The target is a cupin type-2 domain-containing protein from Bacillota: MEKINIADILEFTAEKSARKAIFKAGSLDTGLLLYAPGQTTPDHKHSDIDEVFYVISGKGTISINKEEISVKEKDIIFSPAGETHGFHNTSSDNWVVLQIKIDISSKE

The starting binder is an antibody Fv: VH: QVQLQQSGAELVKPGASVKLSCTPSGFTYPNPEIQWVKQRPEQGLEWIGRIQLKVGYTKYDPKFQGKATITADTSSNTAYLQLSSLTSEDTAVYYCASIDEYNSDVEAFAYWGQGTTVTVSS VL: DIEMTQSPSSLGVSVGEKVTMSCKSSQNDLNDKDFDDTLAWYQQKPGQSPKLLIYWVKYRYSGVPDRFTGTGSGTDFTLTISSVKAEDLAVYYCQQKYRGRYTFGAGTKLELK

The predicted pose of the binder on its target:
């Protein structure tokens, strides 16, 4: 069993968005996405990874297959493998998103 | 300041085994996933497999199963590549590599060790 | 089996020329050409380890000069050097992650004339 508090790993940079890895074991990859105002993650997709996003604090815009969706605190978003997604902090406040990735290419 | 430090060159006999090491330093996430890559001059780069240092979980390219064994020592934060039953086809430079943890969604090998030359000679 | 096919295998150029090289993936599990955006390009200079240039098809890694441009989609990808410098002499490898495994192309060797 491992435990962390998100407050202990918050870090925003002036240059670009950040990802803080939390837990990575087997197919599971958990991280924290950190966006200062105006920061982005470009649109991209993975053919072999399912993702869940939980908005911990703040608000922003997620691009899903080129369509923008506003999200806010406590929203939960599922993005299946092969779906194009990107992130843009369109707000004036910091935006913090929990990311849970499952690599579906791995089989026992 | 992020580095992957590899062990020194090896001259070994056919049929023997060799164990190579890779020690990360300066990573924000201290237990990075370590990739192993083989390079023969004529064959370019070949992915062997990877290990998640913290949990010891491995994945291999099928053509290296039975040849390569990837292990880790969490107390020294070191990954190992063991090559068994060495032949001249195993003569190569072996690299360790890892993704950029700051942009771990990238899934590209941002950091590379210096390489370890293994020479199998009779 | 997945193959990454690079062409040409070698290329002679003069300083200042524009260079284009190709990488093609043999596998597509989807019906569209935007199968997988994990394609990366690496530069390996003689006697050195590979260096990441491009990730997600088209994004330059930190510190990579803007003369390097990646493009492509689906199974067809291109690396372009807009104005070659002498320091660009290297072998260039593409790489794709597919079904949890990484595959490299055989490389394109860039040589000065």

The site spans target strands and loops. It includes the stretch from Arg19 to Asp29, with a turn at Gly26 and Ser27, the segment from Thr41 to Glu51, and a strand bearing Gln99, Lys101 and Asp103. Initially, heavy-chain loops cover the first stretch and reach Gln99 and Lys101, while the light chain lies along Thr41 to Ser47. Numbering is sequential within each chain and follows no antibody scheme. Each effect rests on a computed assessment of a predicted interface; neither structures nor outcomes are measured.

Candidate 1 carries heavy-chain p.Val55Asp in CDR-H2 and is predicted to stabilize the complex. Valine rests against target Ala25, whereas aspartate hydrogen-bonds to the Gly26 backbone, suggesting that this turn suits a polar partner. Salt bridges also appear between heavy-chain Arg50 and target Asp103, and between light-chain Lys97 and target Asp48. This becomes the parent sequence, the reference for further mutations.

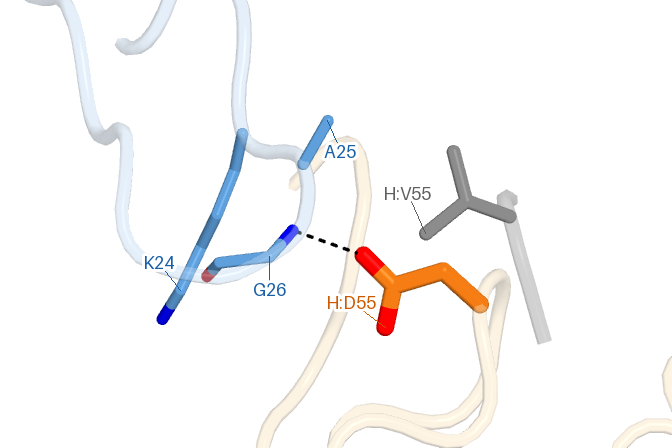
Heavy-chain p.Val55Asp beside target Lys24, Ala25 and Gly26, with the old side chain gray, the new one orange and target residues blue. These views use one predicted model apiece and draw its polar contacts as dashes; the text follows the consensus of the predictions, so the two can differ.

Candidate 2 combines heavy-chain p.Pro30Ser and p.Tyr102Asp with light-chain p.Asn31Asp and p.Asp36Asn, and predicted affinity rises. In CDR-H3, heavy-chain Tyr102 only grazes the target, but Asp102 hydrogen-bonds to the backbones of target Arg19 and Ala21. Heavy-chain Ser30 gives up the proline's packing against target Ala21, and neither new light-chain residue makes a lasting contact. Closer backbone pairing may explain the gain, although no mutation is isolated. All four enter the parent sequence.

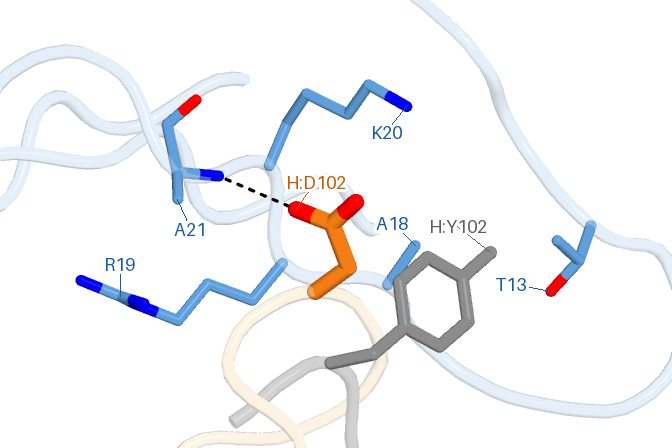
Heavy-chain p.Tyr102Asp with target Arg19, Lys20 and Ala21.

Candidate 3, with light-chain p.Phe35Met and p.Tyr59Trp, is computed to be neutral. Methionine makes less contact with target Lys45 than phenylalanine does, while tryptophan sits against target Pro42 just as tyrosine does. The larger ring appears to add little, and neither mutation is kept.

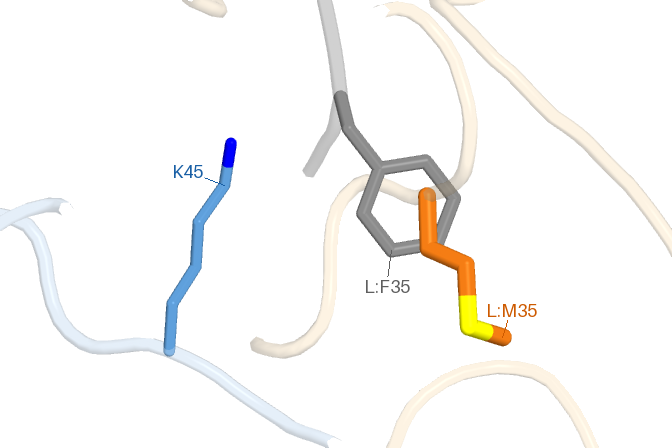
Light-chain p.Phe35Met beside target Lys45.

Candidate 4 introduces heavy-chain p.Tyr57Gln, and the predicted effect is negative. Tyrosine covers target Gly26 and Ser27, whereas glutamine reaches only Gly26. The bridge from heavy-chain Arg50 to target Asp103 also disappears. A broad ring probably fits the backbone exposed at this glycine better than a flexible amide. The parent sequence stands.

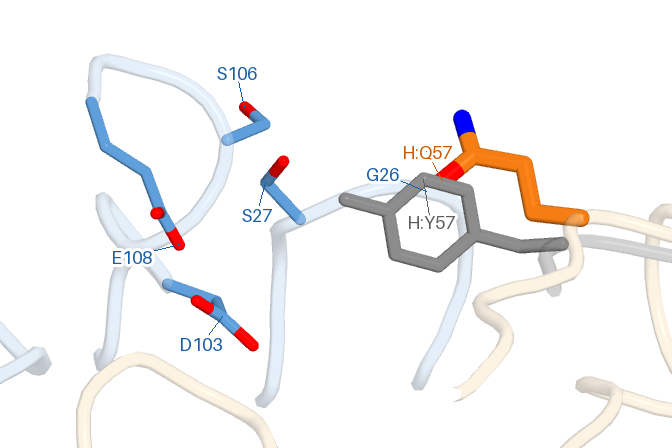
Heavy-chain p.Tyr57Gln with target Gly26, Ser27 and Asp103.

Candidate 5 joins heavy-chain p.Lys54Arg, p.Asp102Tyr and p.Asp105Asn to light-chain p.Thr38Ser and is computed to be unfavorable. Heavy-chain Tyr102 trades the backbone bonds for contacts with target Glu11 and Lys20. Uncharged heavy-chain Asn105 avoids a like-charge approach to target Glu51 but loses the Lys101 salt bridge and the Gln99 hydrogen bond. The other two positions scarcely engage the target, so the CDR-H3 changes are the likelier cause. None is retained.

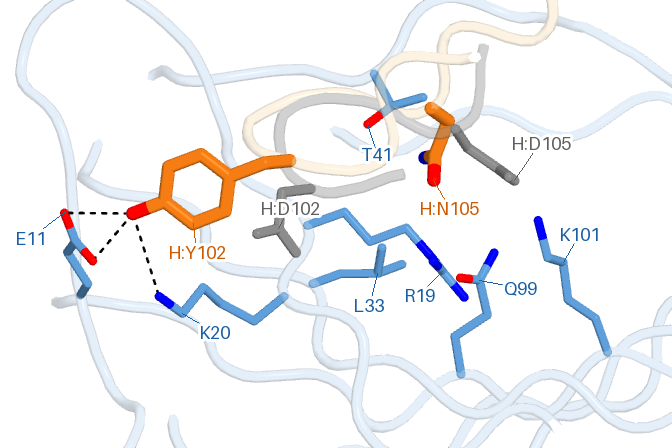
Heavy-chain p.Asp105Asn and p.Asp102Tyr with target Glu11, Arg19, Lys20, Gln99 and Lys101.

Candidate 6 contains heavy-chain p.Asn31Leu and p.Tyr57Thr plus light-chain p.Lys97Ala and p.Tyr98Thr; predicted affinity falls sharply. Leucine cannot reproduce the asparagine's hydrogen bond to the target Lys24 backbone, and alanine removes the salt bridge to target Asp48. The two threonines merely brush target Gly26 and Ser47, where the tyrosines pack. With losses on both chains, the cost cannot be apportioned, and the set is discarded.

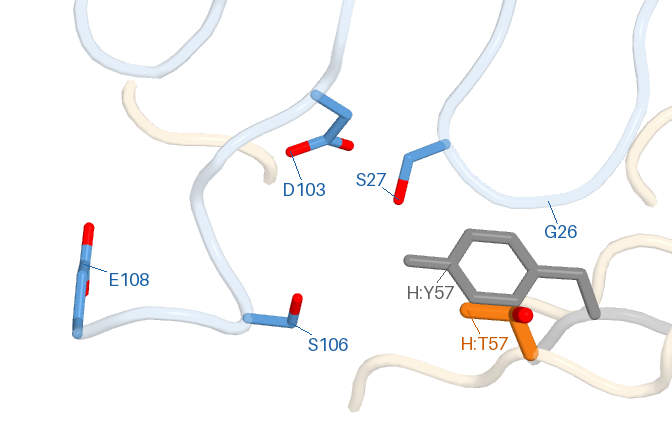
Heavy-chain p.Tyr57Thr with target Gly26, Ser27 and Asp103.

Candidate 7, heavy-chain p.Lys59Ser with p.Asp102Ile, is predicted to destabilize the complex. Serine lacks the lysine's hydrogen bond to target Ser105, and isoleucine keeps neither of the aspartate's bonds to target Arg19 and Ala21. This again suggests that aspartate helps seat CDR-H3 along the strand, although either mutation could contribute. Both are dropped.

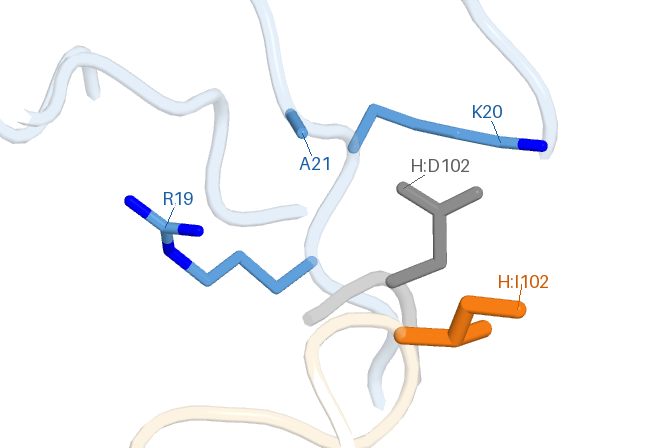
Heavy-chain p.Asp102Ile beside target Arg19, Lys20 and Ala21.

Candidate 8 pairs heavy-chain p.Glu101Asp with light-chain p.Phe35Asp, and predicted affinity is essentially unchanged. The shorter heavy-chain acid stops packing against target Lys24 but preserves the salt bridge. Light-chain Asp35 exchanges packing at target Lys45 for a bridge to Lys66, while light-chain Asp34 engages target Lys45. Gains and losses may cancel, and the parent sequence is retained.

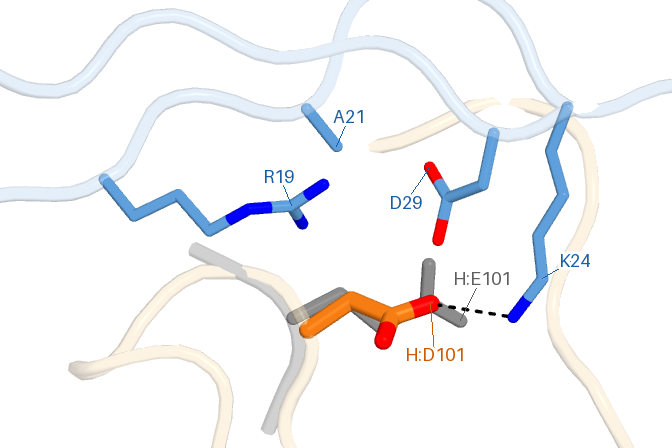
Heavy-chain p.Glu101Asp with target Arg19, Ala21, Lys24 and Asp29.

For candidate 9, light-chain p.Arg99Lys in CDR-L3, the predicted effect is neutral. Both residues bond to target Ser47 through their own backbone, which plausibly makes the exchange of side chains unimportant. Arginine stays.

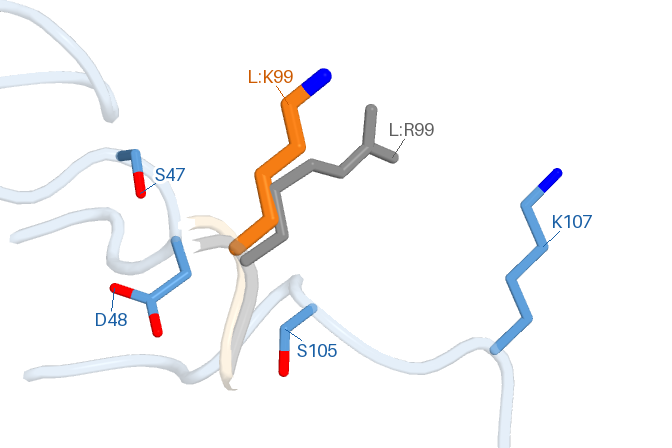
Light-chain p.Arg99Lys near target Ser47 and Asp48.

Candidate 10 carries light-chain p.Trp56Ser in CDR-L2 and is computed to be strongly unfavorable. The indole lies across target Thr41, Pro42 and His44, while serine makes no persistent contact. Heavy-chain bonds to target Arg19, Ala21 and Asp103 are also lost, so the tryptophan may help position the whole Fv. New light-chain contacts with target Ser47 and Asp48 do not compensate, and the mutation is rejected.

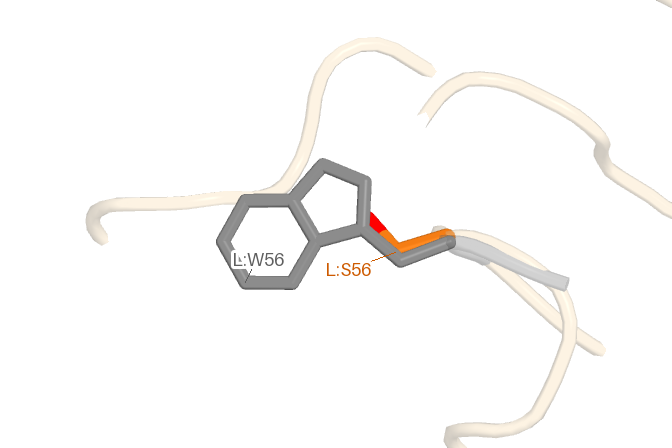
Light-chain p.Trp56Ser, with the old binder laid onto the new pose and no target residue near enough to draw.

Candidate 11 combines heavy-chain p.Ser30Pro, p.Asp55Pro and p.Tyr57Phe with light-chain p.Tyr59Leu, and the predicted effect is strongly negative. Heavy-chain Pro55 loses the hydrogen bond to target Gly26, and heavy-chain Phe57 covers target Ala25 and Gly26 instead of Gly26 and Ser27. Heavy-chain Pro30 stays clear of the target, and light-chain Leu59 still meets target Pro42. The Fv shifts and loses salt bridges to target Lys24 and Asp103, perhaps because CDR-H2 sits differently. The parent sequence is unchanged.

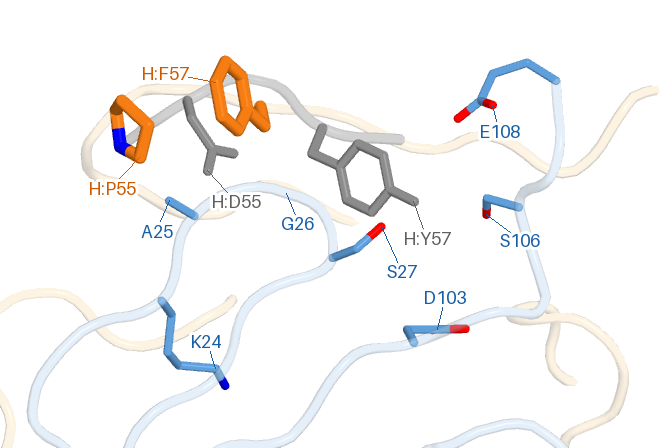
Heavy-chain p.Tyr57Phe and p.Asp55Pro with target Lys24 through Ser27.

In candidate 12, heavy-chain p.Asn31Glu accompanies light-chain p.Thr38Val, and predicted affinity falls. Glutamate fails to keep the asparagine's bond to the target Lys24 backbone, while valine, like threonine, only skims target Lys45. Heavy-chain Tyr29 takes over that backbone bond, but contacts with target Gly26 and Ser27 lapse. The short amide may therefore help align the neighboring loops. Neither mutation is adopted.

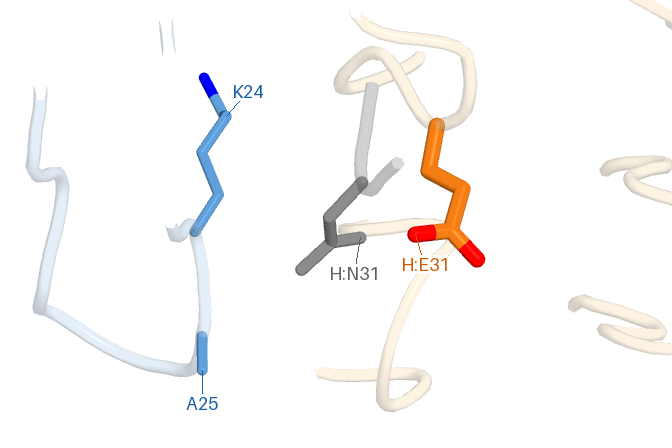
Heavy-chain p.Asn31Glu beside target Lys24 and Ala25.

Candidate 13 has heavy-chain p.Lys54Pro and p.Glu107Tyr with light-chain p.Asp37Gly and p.Gly100Asp, and is predicted to destabilize the complex substantially. Heavy-chain Tyr107 packs against target His46 and Ile49 and bonds to Lys101 instead of His46; the proline makes little contact. Light-chain Gly37 gives up packing against target His44 and Lys45. Light-chain Asp100 loses the backbone bond to target Asp48 and approaches the like-charged Asp103. Repulsion and lost packing are plausible contributors, and all four are discarded.

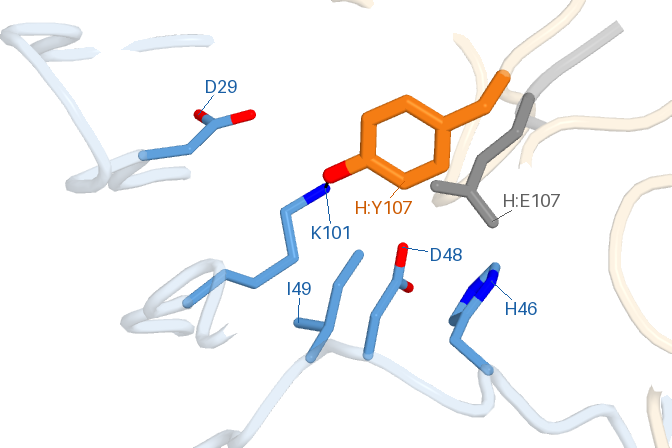
Heavy-chain p.Glu107Tyr with target His46, Asp48, Ile49 and Lys101.

Candidate 14 pairs heavy-chain p.Tyr29Ile with light-chain p.Phe35Asp and is computed to be favorable. Isoleucine packs against target Lys24, whose long aliphatic stem suits it, where tyrosine meets Ala21. The aspartate leaves target Lys45 and just reaches Lys66. Heavy-chain Ser104 gains hydrogen bonds to target Arg19, Asp29 and Lys101, although heavy-chain Asp102 loses its bond to target Ala21. The light-chain mutation also occurs in neutral candidate 8, which points toward the isoleucine without isolating it. Both enter the parent sequence.

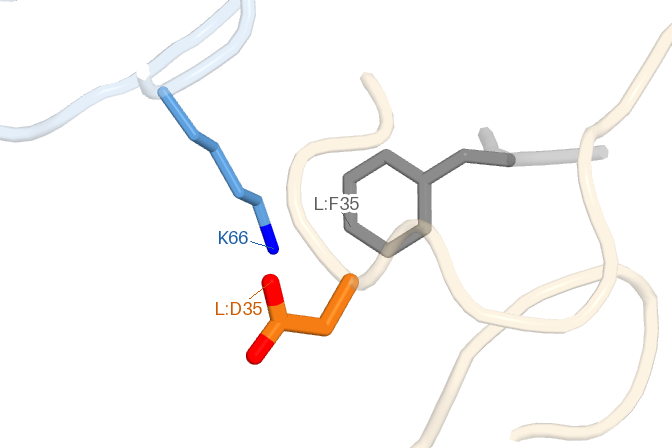
Light-chain p.Phe35Asp near target Lys66, with the old binder laid onto the new pose.

Candidate 15 carries heavy-chain p.Tyr57His and light-chain p.Trp56Glu, p.Arg99Lys and p.Gly100Trp; predicted affinity falls steeply. Histidine loses contact with target Ser27, glutamate abandons target Pro42 and His44 for a salt bridge to Lys16, and the new tryptophan lacks the glycine's backbone bond to target Asp48. The lysine bridges to that aspartate, but the Fv is displaced. New ion pairs seem a poor substitute for aromatic packing here, and the parent sequence stands.

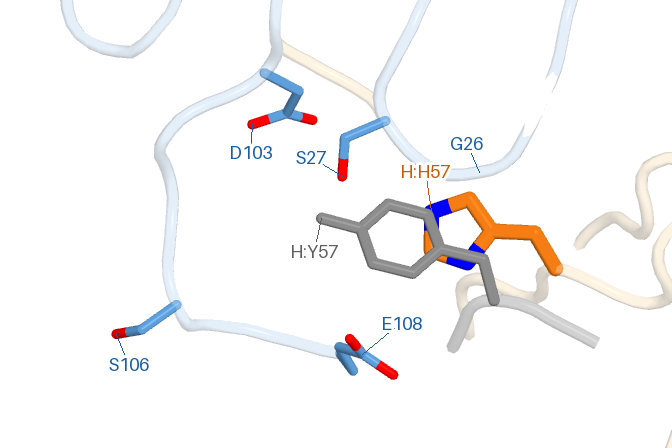
Heavy-chain p.Tyr57His with target Gly26, Ser27 and Asp103.

For candidate 16, heavy-chain p.Asn31Tyr and p.Asp105His, the predicted effect is strongly negative. Tyrosine loses both the hydrogen bond and the packing at target Lys24. Histidine keeps a bond to target Gln99 and lies against Leu33 and His44, but forfeits the Lys101 salt bridge. Heavy-chain Ser104 also releases target Arg19 and Asp29. Added bulk apparently cannot replace this polar network, so neither mutation is kept.

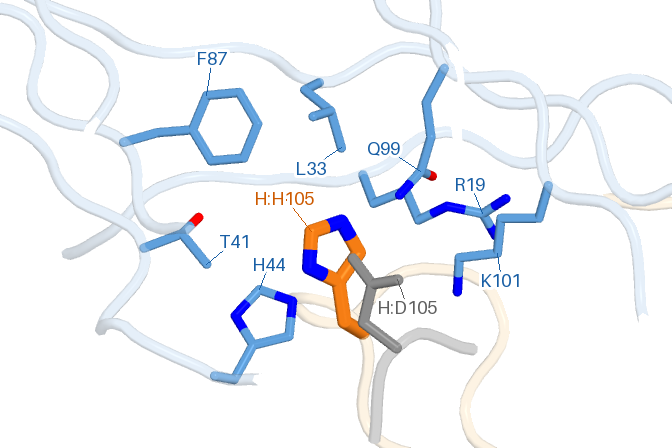
Heavy-chain p.Asp105His with target Leu33, His44, Gln99 and Lys101.

Candidate 17, heavy-chain p.Tyr57Arg with light-chain p.Tyr59Phe, is computed to be unfavorable. Phenylalanine preserves the contact with target Pro42, whereas arginine covers target Gly26 but not Ser27. The resemblance to candidate 4 suggests that the heavy-chain mutation is responsible. Both are rejected.

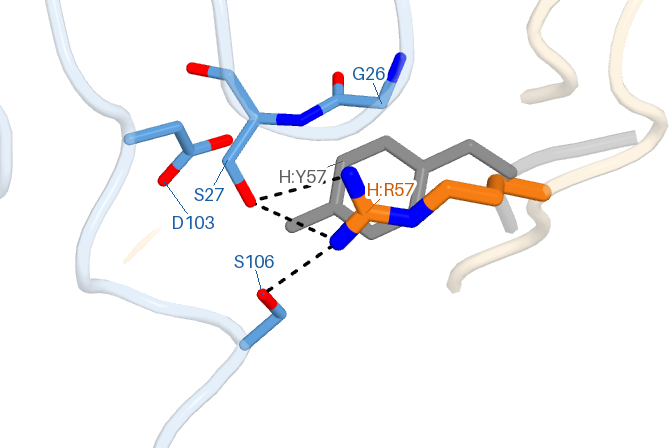
Heavy-chain p.Tyr57Arg with target Gly26, Ser27 and Asp103.

The best design overall is candidate 14, with a confidently modelled interface and much higher predicted affinity than the starting Fv. It carries heavy-chain p.Tyr29Ile, p.Pro30Ser, p.Val55Asp and p.Tyr102Asp, and light-chain p.Asn31Asp, p.Phe35Asp and p.Asp36Asn.

Its sequence is: VH: QVQLQQSGAELVKPGASVKLSCTPSGFTISNPEIQWVKQRPEQGLEWIGRIQLKDGYTKYDPKFQGKATITADTSSNTAYLQLSSLTSEDTAVYYCASIDEDNSDVEAFAYWGQGTTVTVSS VL: DIEMTQSPSSLGVSVGEKVTMSCKSSQNDLDDKDDNDTLAWYQQKPGQSPKLLIYWVKYRYSGVPDRFTGTGSGTDFTLTISSVKAEDLAVYYCQQKYRGRYTFGAGTKLELK

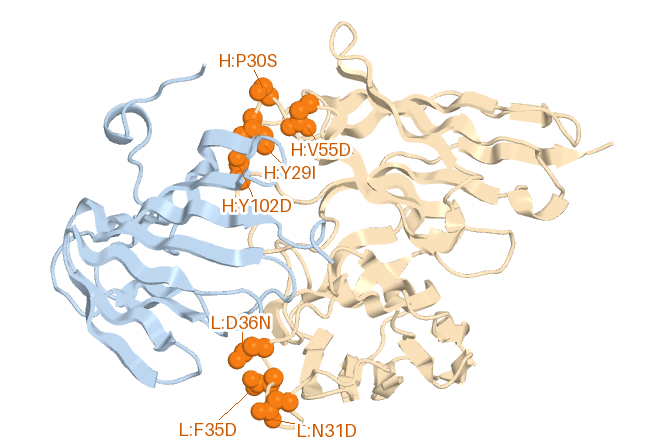
The whole final complex, with the target pale blue, the binder pale orange and side chains that differ from the start shown as orange spheres.

The predictions favor two aromatic anchors amid well-placed polar contacts. Single mutations support light-chain Trp56 against target Pro42 and His44, heavy-chain Tyr57 across target Gly26 and Ser27, and heavy-chain Asp55 at the target Gly26 backbone. Evidence from combined mutations also favors heavy-chain Ile29 and Asn31 around target Lys24, heavy-chain Asp105 facing target Gln99 and Lys101, and light-chain Lys97 and Gly100 at target Asp48. Aspartate appears preferable at heavy-chain position 102, although its final contacts do not explain why. Conservative exchanges look tolerated at heavy-chain position 101 and light-chain position 99, as does tryptophan at light-chain position 59. The predictions disfavor shrinking either aromatic anchor, replacing short hydrogen-bonding residues at the interface with bulky or nonpolar ones, and removing the charges that pair with target Lys101 and Asp48.